Shaping a minibinder to a YjgF-like protein

How does a small helical protein grip a surface that is part grease and part polar? The site on this target, a YjgF-like protein from Eurotiales, sets aromatic rings beside loops bearing hydroxyls and acidic side chains. A binder must cover the rings while making up for any water it strips from the polar groups. None of the binders here has been made or tested: structures and binding effects alike are computed.

The target sequence is: MFPIPSYSRPGRGQHFQEAYGFAEACIAGDRMEIAGQTGMSPTSTEVPPTLEEEVAQAFTNINEVILYTLEKAKPDLRASVKTGWDRVVKMRTYHVQLPQTREKIINLMVENVKKWCPDHQPTWTMLGIEALPFEGQNLEIEVDVFLG

The starting binder, 71 residues long, is: SKTYDAAYSLFDNAAREAIKAGMKKKDIYKLVKKLYKQAYAKAKNDDEKEAIFNAYWDFVFLSGKLLPGVN

Folding the sequences together gives this model.
Amino acid sequence: MFPIPSYSRPGRGQHFQEAYGFAEACIAGDRMEIAGQTGMSPTSTEVPPTLEEEVAQAFTNINEVILYTLEKAKPDLRASVKTGWDRVVKMRTYHVQLPQTREKIINLMVENVKKWCPDHQPTWTMLGIEALPFEGQNLEIEVDVFLG
Amino acid sequence: SKTYDAAYSLFDNAAREAIKAGMKKKDIYKLVKKLYKQAYAKAKNDDEKEAIFNAYWDFVFLSGKLLPGVN
Repeated sequence: MFPIPSYSRPGRGQHFQEAYGFAEACIAGDRMEIAGQTGMSPTSTEVPPTLEEEVAQAFTNINEVILYTLEKAKPDLRASVKTGWDRVVKMRTYHVQLPQTREKIINLMVENVKKWCPDHQPTWTMLGIEALPFEGQNLEIEVDVFLG
Repeated sequence: SKTYDAAYSLFDNAAREAIKAGMKKKDIYKLVKKLYKQAYAKAKNDDEKEAIFNAYWDFVFLSGKLLPGVN
């Protein structure tokens, strides 16, 4: 029996893996499991000041964690994709204050999905939630990634 | 490390005093972020910067002093 491979980007991800025992990504067979991504880059200490920037950074973080993991674990597949979003089949998105922000957040999410997924369309579950763990955090994105 | 412990204590002491003074949770986090930026700017090298960064996130993530619903 051998351990399931796990990966975390330098910065907060590697620290949290060392300190709290969870990784940003795991590979199991033809799937990559990704920890939910915020709108904070791996080395930032705060959520961006606008919802527009927070959403954009969350999509960027998804791309970067997937590409980082592919570089380490699946370099041929890394070379074959344009972005990590090319391999995303499902996204689950979690939003604070969804009733109050619905039109704005849906527009921002749709804009970013079209930008990152021009050639395919992942499935999407969108949820309003009471709170997220970090000060000023308005959203978190969790994706299912197919490697086959 | 000594830098990590000093930074964590700085954040913890400031938050404890802020709670005693009746500050709201958002203002306490703003204060701690300010102290972080100051400490990070004064750091001598990358090892100290990393220690301060890690202490900040450990304080944010684990702090029982900033319990949900404080202020």

The binder faces the target with its second and third helices. Each variant is built from, and compared with, the best so far, called the working design.

What does Y56Q/F61V do? Predicted binding is weaker. The binder's Tyr56 rests against the target's Thr45, and its Phe61 against the target's Phe16, Tyr20 and Phe134, but the variant cannot be placed reliably. Losing both rings plausibly leaves too little nonpolar surface, though their shares cannot be separated.

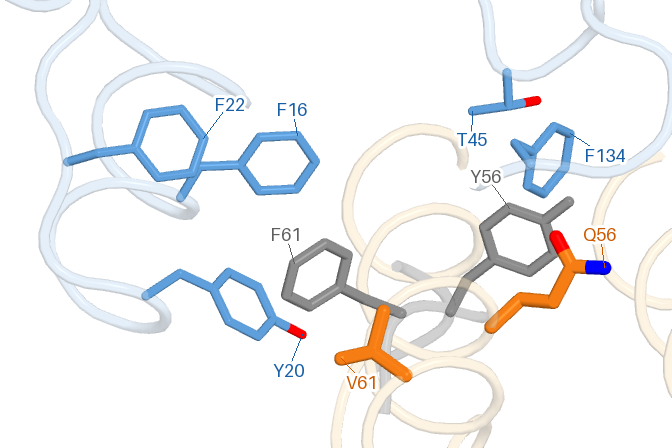
F61V and Y56Q near the target's Phe16, Tyr20, Thr45 and Phe134, with old side chains gray, new ones orange and target residues blue. The close-ups each come from a single predicted structure, whose polar contacts are dashed; the text goes by what most predictions agree on, which may be fewer bonds.

How does D12V/K37H/V60Q/P68K fare? Predicted affinity is lower, and the binding geometry is uncertain. Originally, the binder's Lys37 forms a salt bridge with the target's Glu46, Val60 grazes the target's Phe134, and Asp12 and Pro68 make no lasting contact. Histidine is shorter than lysine and mostly uncharged, but any of these changes could be responsible.

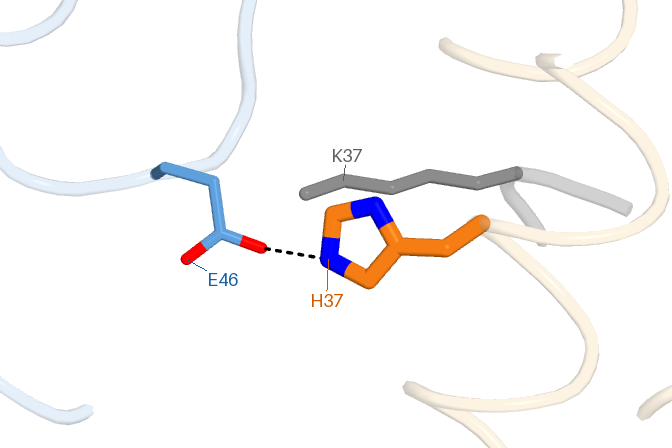
K37H beside the target's Glu46.

What about K33R alone? Predicted binding is stronger. On the binder's second helix, Lys33 already pairs with the target's Glu46. Arginine keeps that salt bridge and also lies against the glutamate, so its broad, flat guanidinium group probably gives a closer fit. The working design takes on K33R.

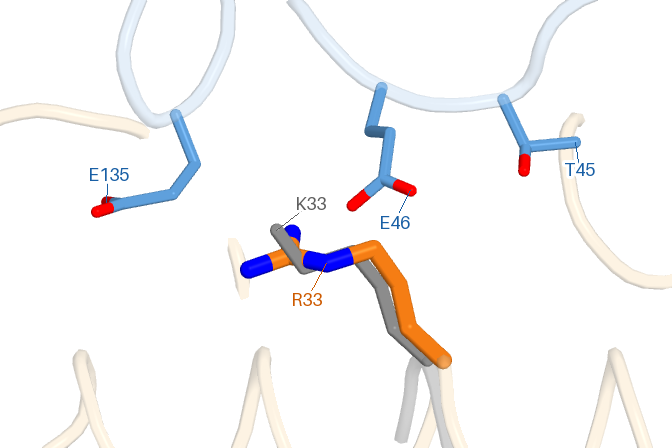
K33R with the target's Thr45, Glu46 and Glu135.

What comes of Y29R/F53L/V60F/F61L? Predicted affinity is far lower. The binder's Phe53 spans the target's Gly11, Arg12, Thr43 and Thr45, whereas leucine only brushes Thr45. Leu61 still meets the target's Phe16 and Tyr20, Phe60 reaches its Phe134 and Glu135, and Arg29 adds a hydrogen bond to the Glu135 backbone. But the binder shifts, and Lys37 loses its salt bridge. The missing ring at 53 is a likely contributor, though it is not isolated here.

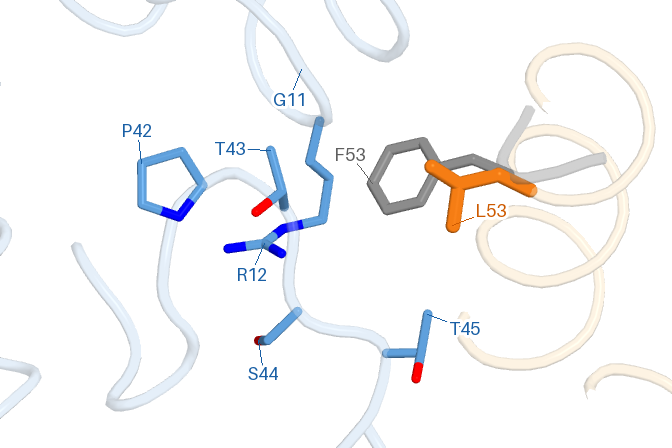
F53L among the target's Gly11, Arg12 and residues Pro42 to Thr45.

How does the binder respond to R33K/K37L/F61Q/P68F? Predicted binding is much weaker, with no dependable model of the complex. The changes undo the arginine, remove Lys37's charge beside the target's Glu46, and replace Pro68, which now touches the target's Pro133. They also put a polar amide where Phe61 meets the target's Phe16 and Tyr20, probably a poor match for those rings.

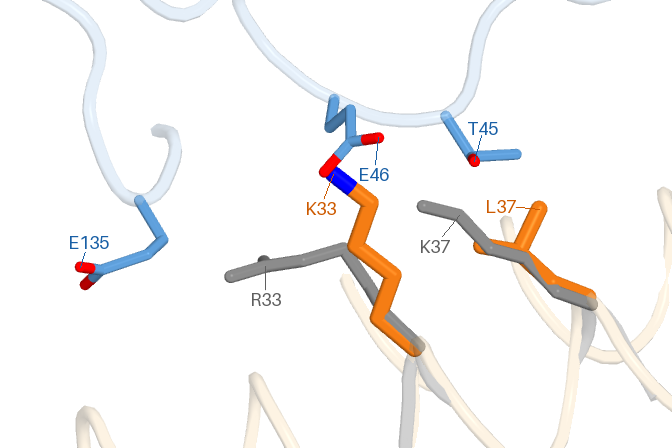
R33K and K37L near the target's Thr45, Glu46 and Glu135, with the variant overlaid on the earlier design's pose.

Where does K26V/Y36G/K37R/Y56F lead? To far lower predicted affinity, and an unresolved binding mode. The binder's Tyr36 and Tyr56 both lean on the target's Thr45, and Tyr56 hydrogen-bonds to its backbone. Glycine removes one side chain and may loosen the helix, while phenylalanine lacks the other's hydroxyl. These look like larger disturbances than keeping a positive charge at 37 or replacing Lys26, which only skims the target's Glu135.

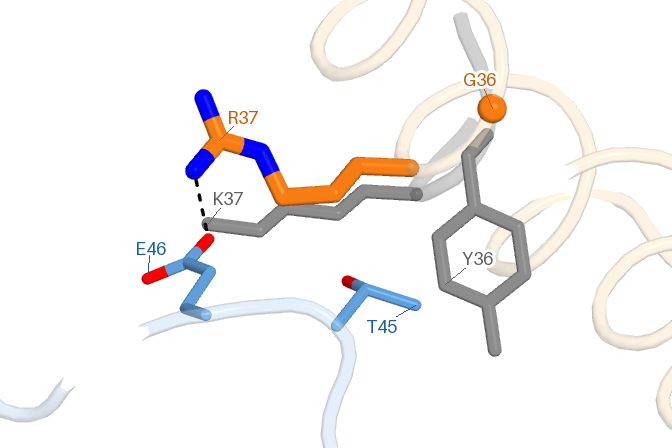
K37R and Y36G beside the target's Thr45 and Glu46.

What happens with V60M/P68K? Predicted affinity is higher. The binder's Val60 grazes the target's Phe134 and Pro68 touches its Pro133, yet neither replacement holds a consistent contact. Elsewhere, the binder's Trp57 gains a hydrogen bond to the backbone of the target's Ser44. A subtle reseating may be at work, but the changed residues' contacts do not explain the result. Both changes are kept.

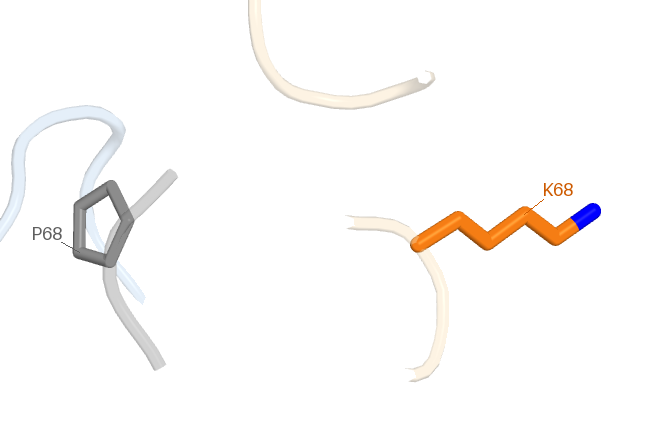
P68K, with the old binder overlaid on the new pose and no target residue near enough to draw.

What is the effect of Y4R/A18G/Y36Q/Y40D? The variant has stronger predicted binding. Only binder position 36 touches the target: tyrosine rests on Thr45, while glutamine both rests there and hydrogen-bonds to it. An amide suits a threonine neighbor, although the other changes could contribute indirectly. The binder's Arg33 also leaves the target's Glu46 for Val47, and Lys25 and Phe53 reach the target's Glu135 and Ser44, respectively. All four changes join the working design.

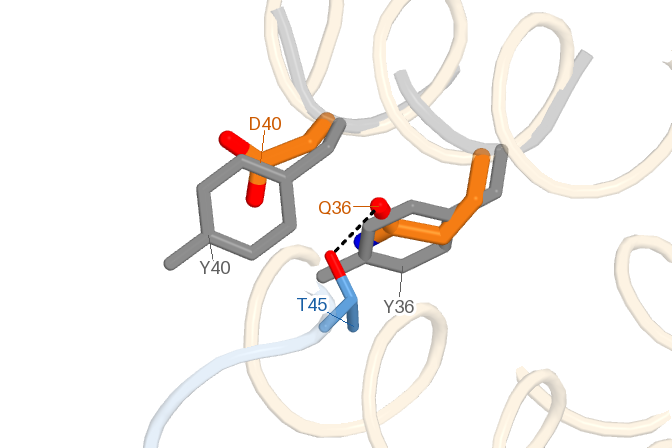
Y36Q and Y40D with the target's Thr45.

How does K26V/Q36P/F61M/L62R compare? Predicted binding is weaker. Pro36 still touches the target's Thr45 but loses glutamine's hydrogen bond, and proline tends to strain a helix. Arg62 only skims the target's Tyr20, where leucine sat against it. Met61 retains phenylalanine's aromatic partners and Val26 moves onto the target's Glu135, so the losses at 36 and 62 are the more visible suspects.

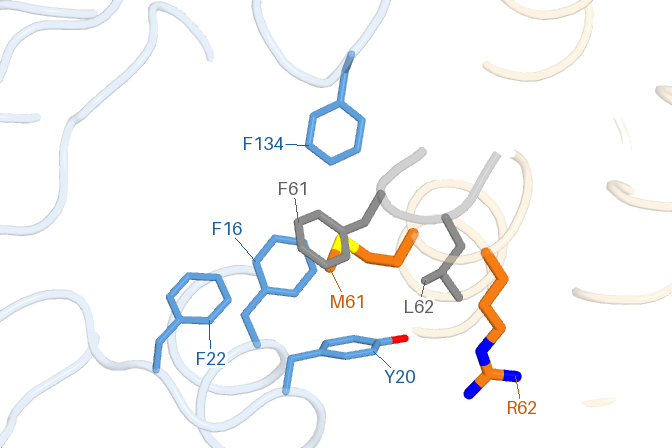
F61M and L62R near the target's Phe16, Tyr20, Phe22 and Phe134.

What does F53H do by itself? Predicted affinity is much lower. The binder's Phe53 covers the target's Gly11, Arg12 and the loop from Thr43 to Thr45. Histidine stays against Thr45 and hydrogen-bonds to the Thr43 backbone, but gives up the rest. Together with the earlier leucine variant, this suggests that the spot rewards a broad nonpolar ring, for which a new hydrogen bond is poor compensation.

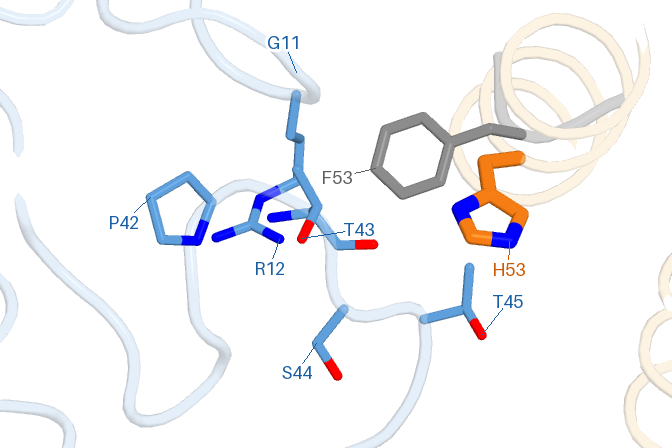
F53H with the target's Gly11, Arg12 and residues Pro42 to Thr45.

And K37Q? Predicted binding is essentially unchanged. The binder's salt bridge from position 37 to the target's Glu46 disappears, while Arg33 moves from the target's Val47 to Glu46 and Thr45, hydrogen-bonding to the latter's backbone. The bridge may be worth little, or the arginine may cover for it. Either way, its loss alone seems unlikely to explain the earlier setbacks involving this position. The working design keeps Lys37.

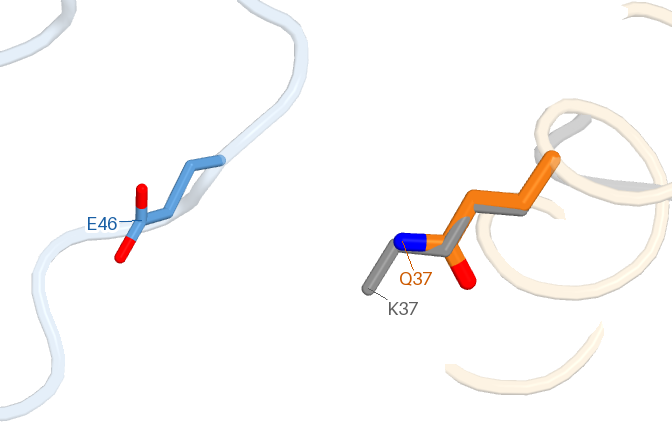
K37Q next to the target's Glu46.

How does N54F turn out? Predicted affinity is lower. The binder's Asn54 lies against the target's His15; phenylalanine keeps that contact and adds the target's Gly11. Across the interface, however, the binder's Lys25 and Tyr29 come away from the target's Glu135. The bulkier side chain may tilt the binder, gaining locally at a cost elsewhere.

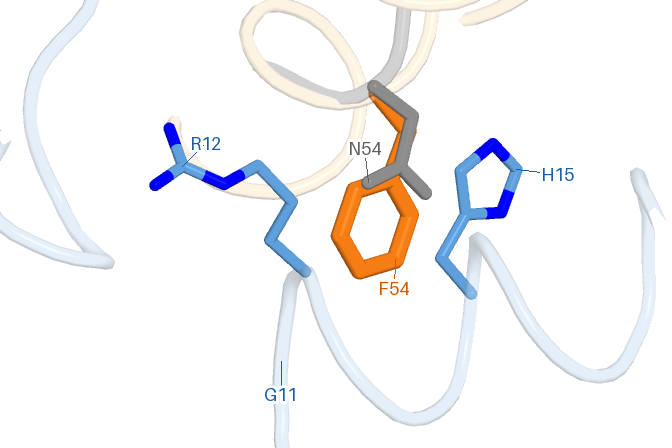
N54F near the target's Gly11, Arg12 and His15.

What follows from F53L/W57I/F61W/L62I? Predicted binding is far weaker, and no convincing placement emerges. These positions line the binder's third helix, with Trp57 in the middle, touching the target's Arg12, Phe16, Met40 and Phe134. Isoleucine can match neither its area nor its hydrogen bond to the target's Ser44. The ring at 53 goes too, while the side chains facing the target's Tyr20 change shape. The hydrophobic character remains, so fit probably matters as well.

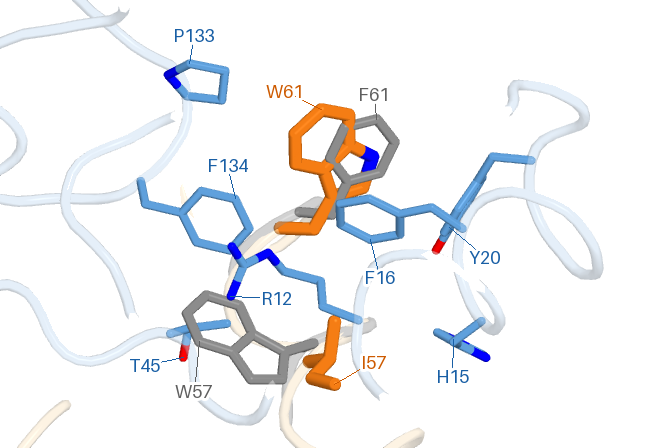
W57I and F61W amid the target's Arg12, His15, Phe16, Tyr20, Thr45, Pro133 and Phe134.

What about Y29R/R33V? Lower predicted affinity results. The binder's Tyr29 lies against the target's Glu135; arginine adds a salt bridge there and reaches the target's Gly136. But Val33 only grazes the target's Thr45, where Arg33 reached Val47. The binder's Met60, which by now sits on the target's Phe134, moves to Glu135, and Leu62 leaves the target's Tyr20. The new charge pair apparently fails to repay the lost packing.

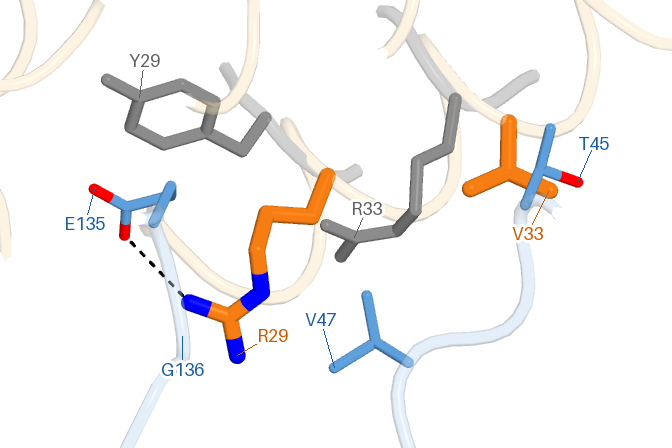
Y29R and R33V with the target's Thr45, Val47, Glu135 and Gly136.

How does N54Y/W57K/D58F/L62I perform? Predicted affinity is far lower, and the modelled complex is unreliable. Lysine puts a charge in Trp57's largely nonpolar seat, near the target's positive Arg12. Phenylalanine cannot make the hydrogen bonds that the binder's Asp58 forms with the target's His15 and Tyr20. Either could be costly, even before counting the changes to Asn54 and Leu62, which adjoin those same two target residues.

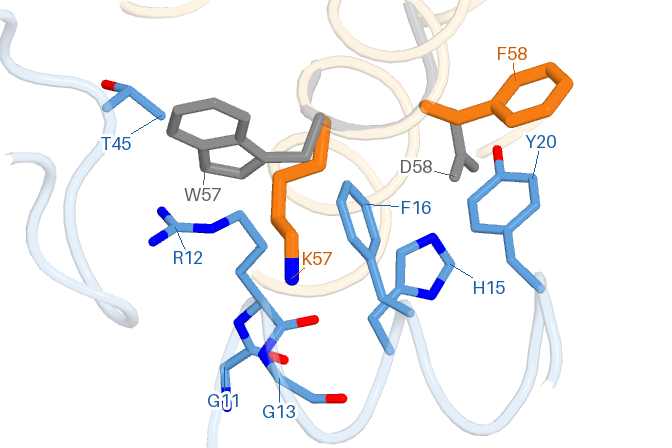
W57K and D58F near the target's Arg12, His15, Phe16, Tyr20 and Thr45, with the variant overlaid on the earlier design's pose.

What does N54H/D58Y bring? Much weaker predicted binding, with no trustworthy arrangement of the two proteins. The binder's Asn54 and Asp58 both meet the target's His15, and Asp58 also bonds to its Tyr20. Rings at both positions probably crowd this area and remove a well-placed carboxylate, although neither change is tried alone.

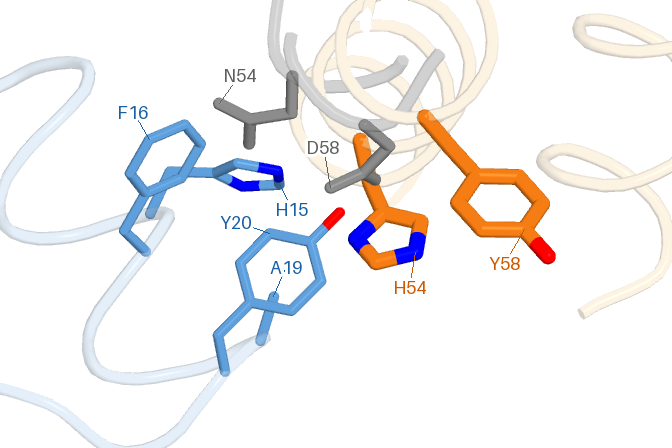
N54H and D58Y beside the target's His15, Phe16, Ala19 and Tyr20.

The best design overall carries Y4R/A18G/K33R/Y36Q/Y40D/V60M/P68K. Its predicted binding is far stronger than the starting binder's, and its interface is modelled with confidence.

Its sequence is: SKTRDAAYSLFDNAAREGIKAGMKKKDIYKLVRKLQKQADAKAKNDDEKEAIFNAYWDFMFLSGKLLKGVN

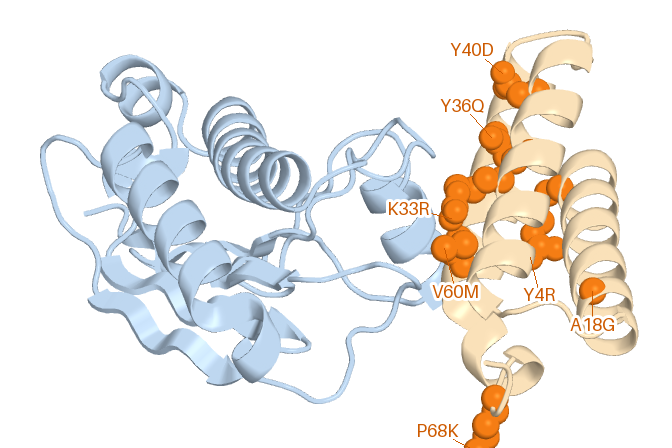
The final complex, with the target pale blue, the binder pale orange and side chains that differ from the start as orange spheres.

The predictions favor a row of aromatics on the binder's third helix: Phe53 across the target's Gly11, Arg12 and Thr43 to Thr45, Trp57 against its Arg12, Phe16, Met40 and Phe134, and Phe61 against its Phe16, Tyr20 and Phe134. The evidence is most direct for Phe53, since the others change only in groups. Met60 and Leu62 extend this nonpolar face.

Around that row, the favored binder has compact polar residues, Asn54 and Asp58, at the target's His15, with Asp58 also bonding to Tyr20. Gln36 and Tyr56 flank the target's Thr45, a long Arg33 reaches the same loop, and Lys25 and Tyr29 rest on the target's Glu135. Position 37 accepts lysine or glutamine. The predictions argue against shrinking the aromatics or making them polar, putting rings at 54 or 58, and trading broad packing for a lone hydrogen bond or salt bridge.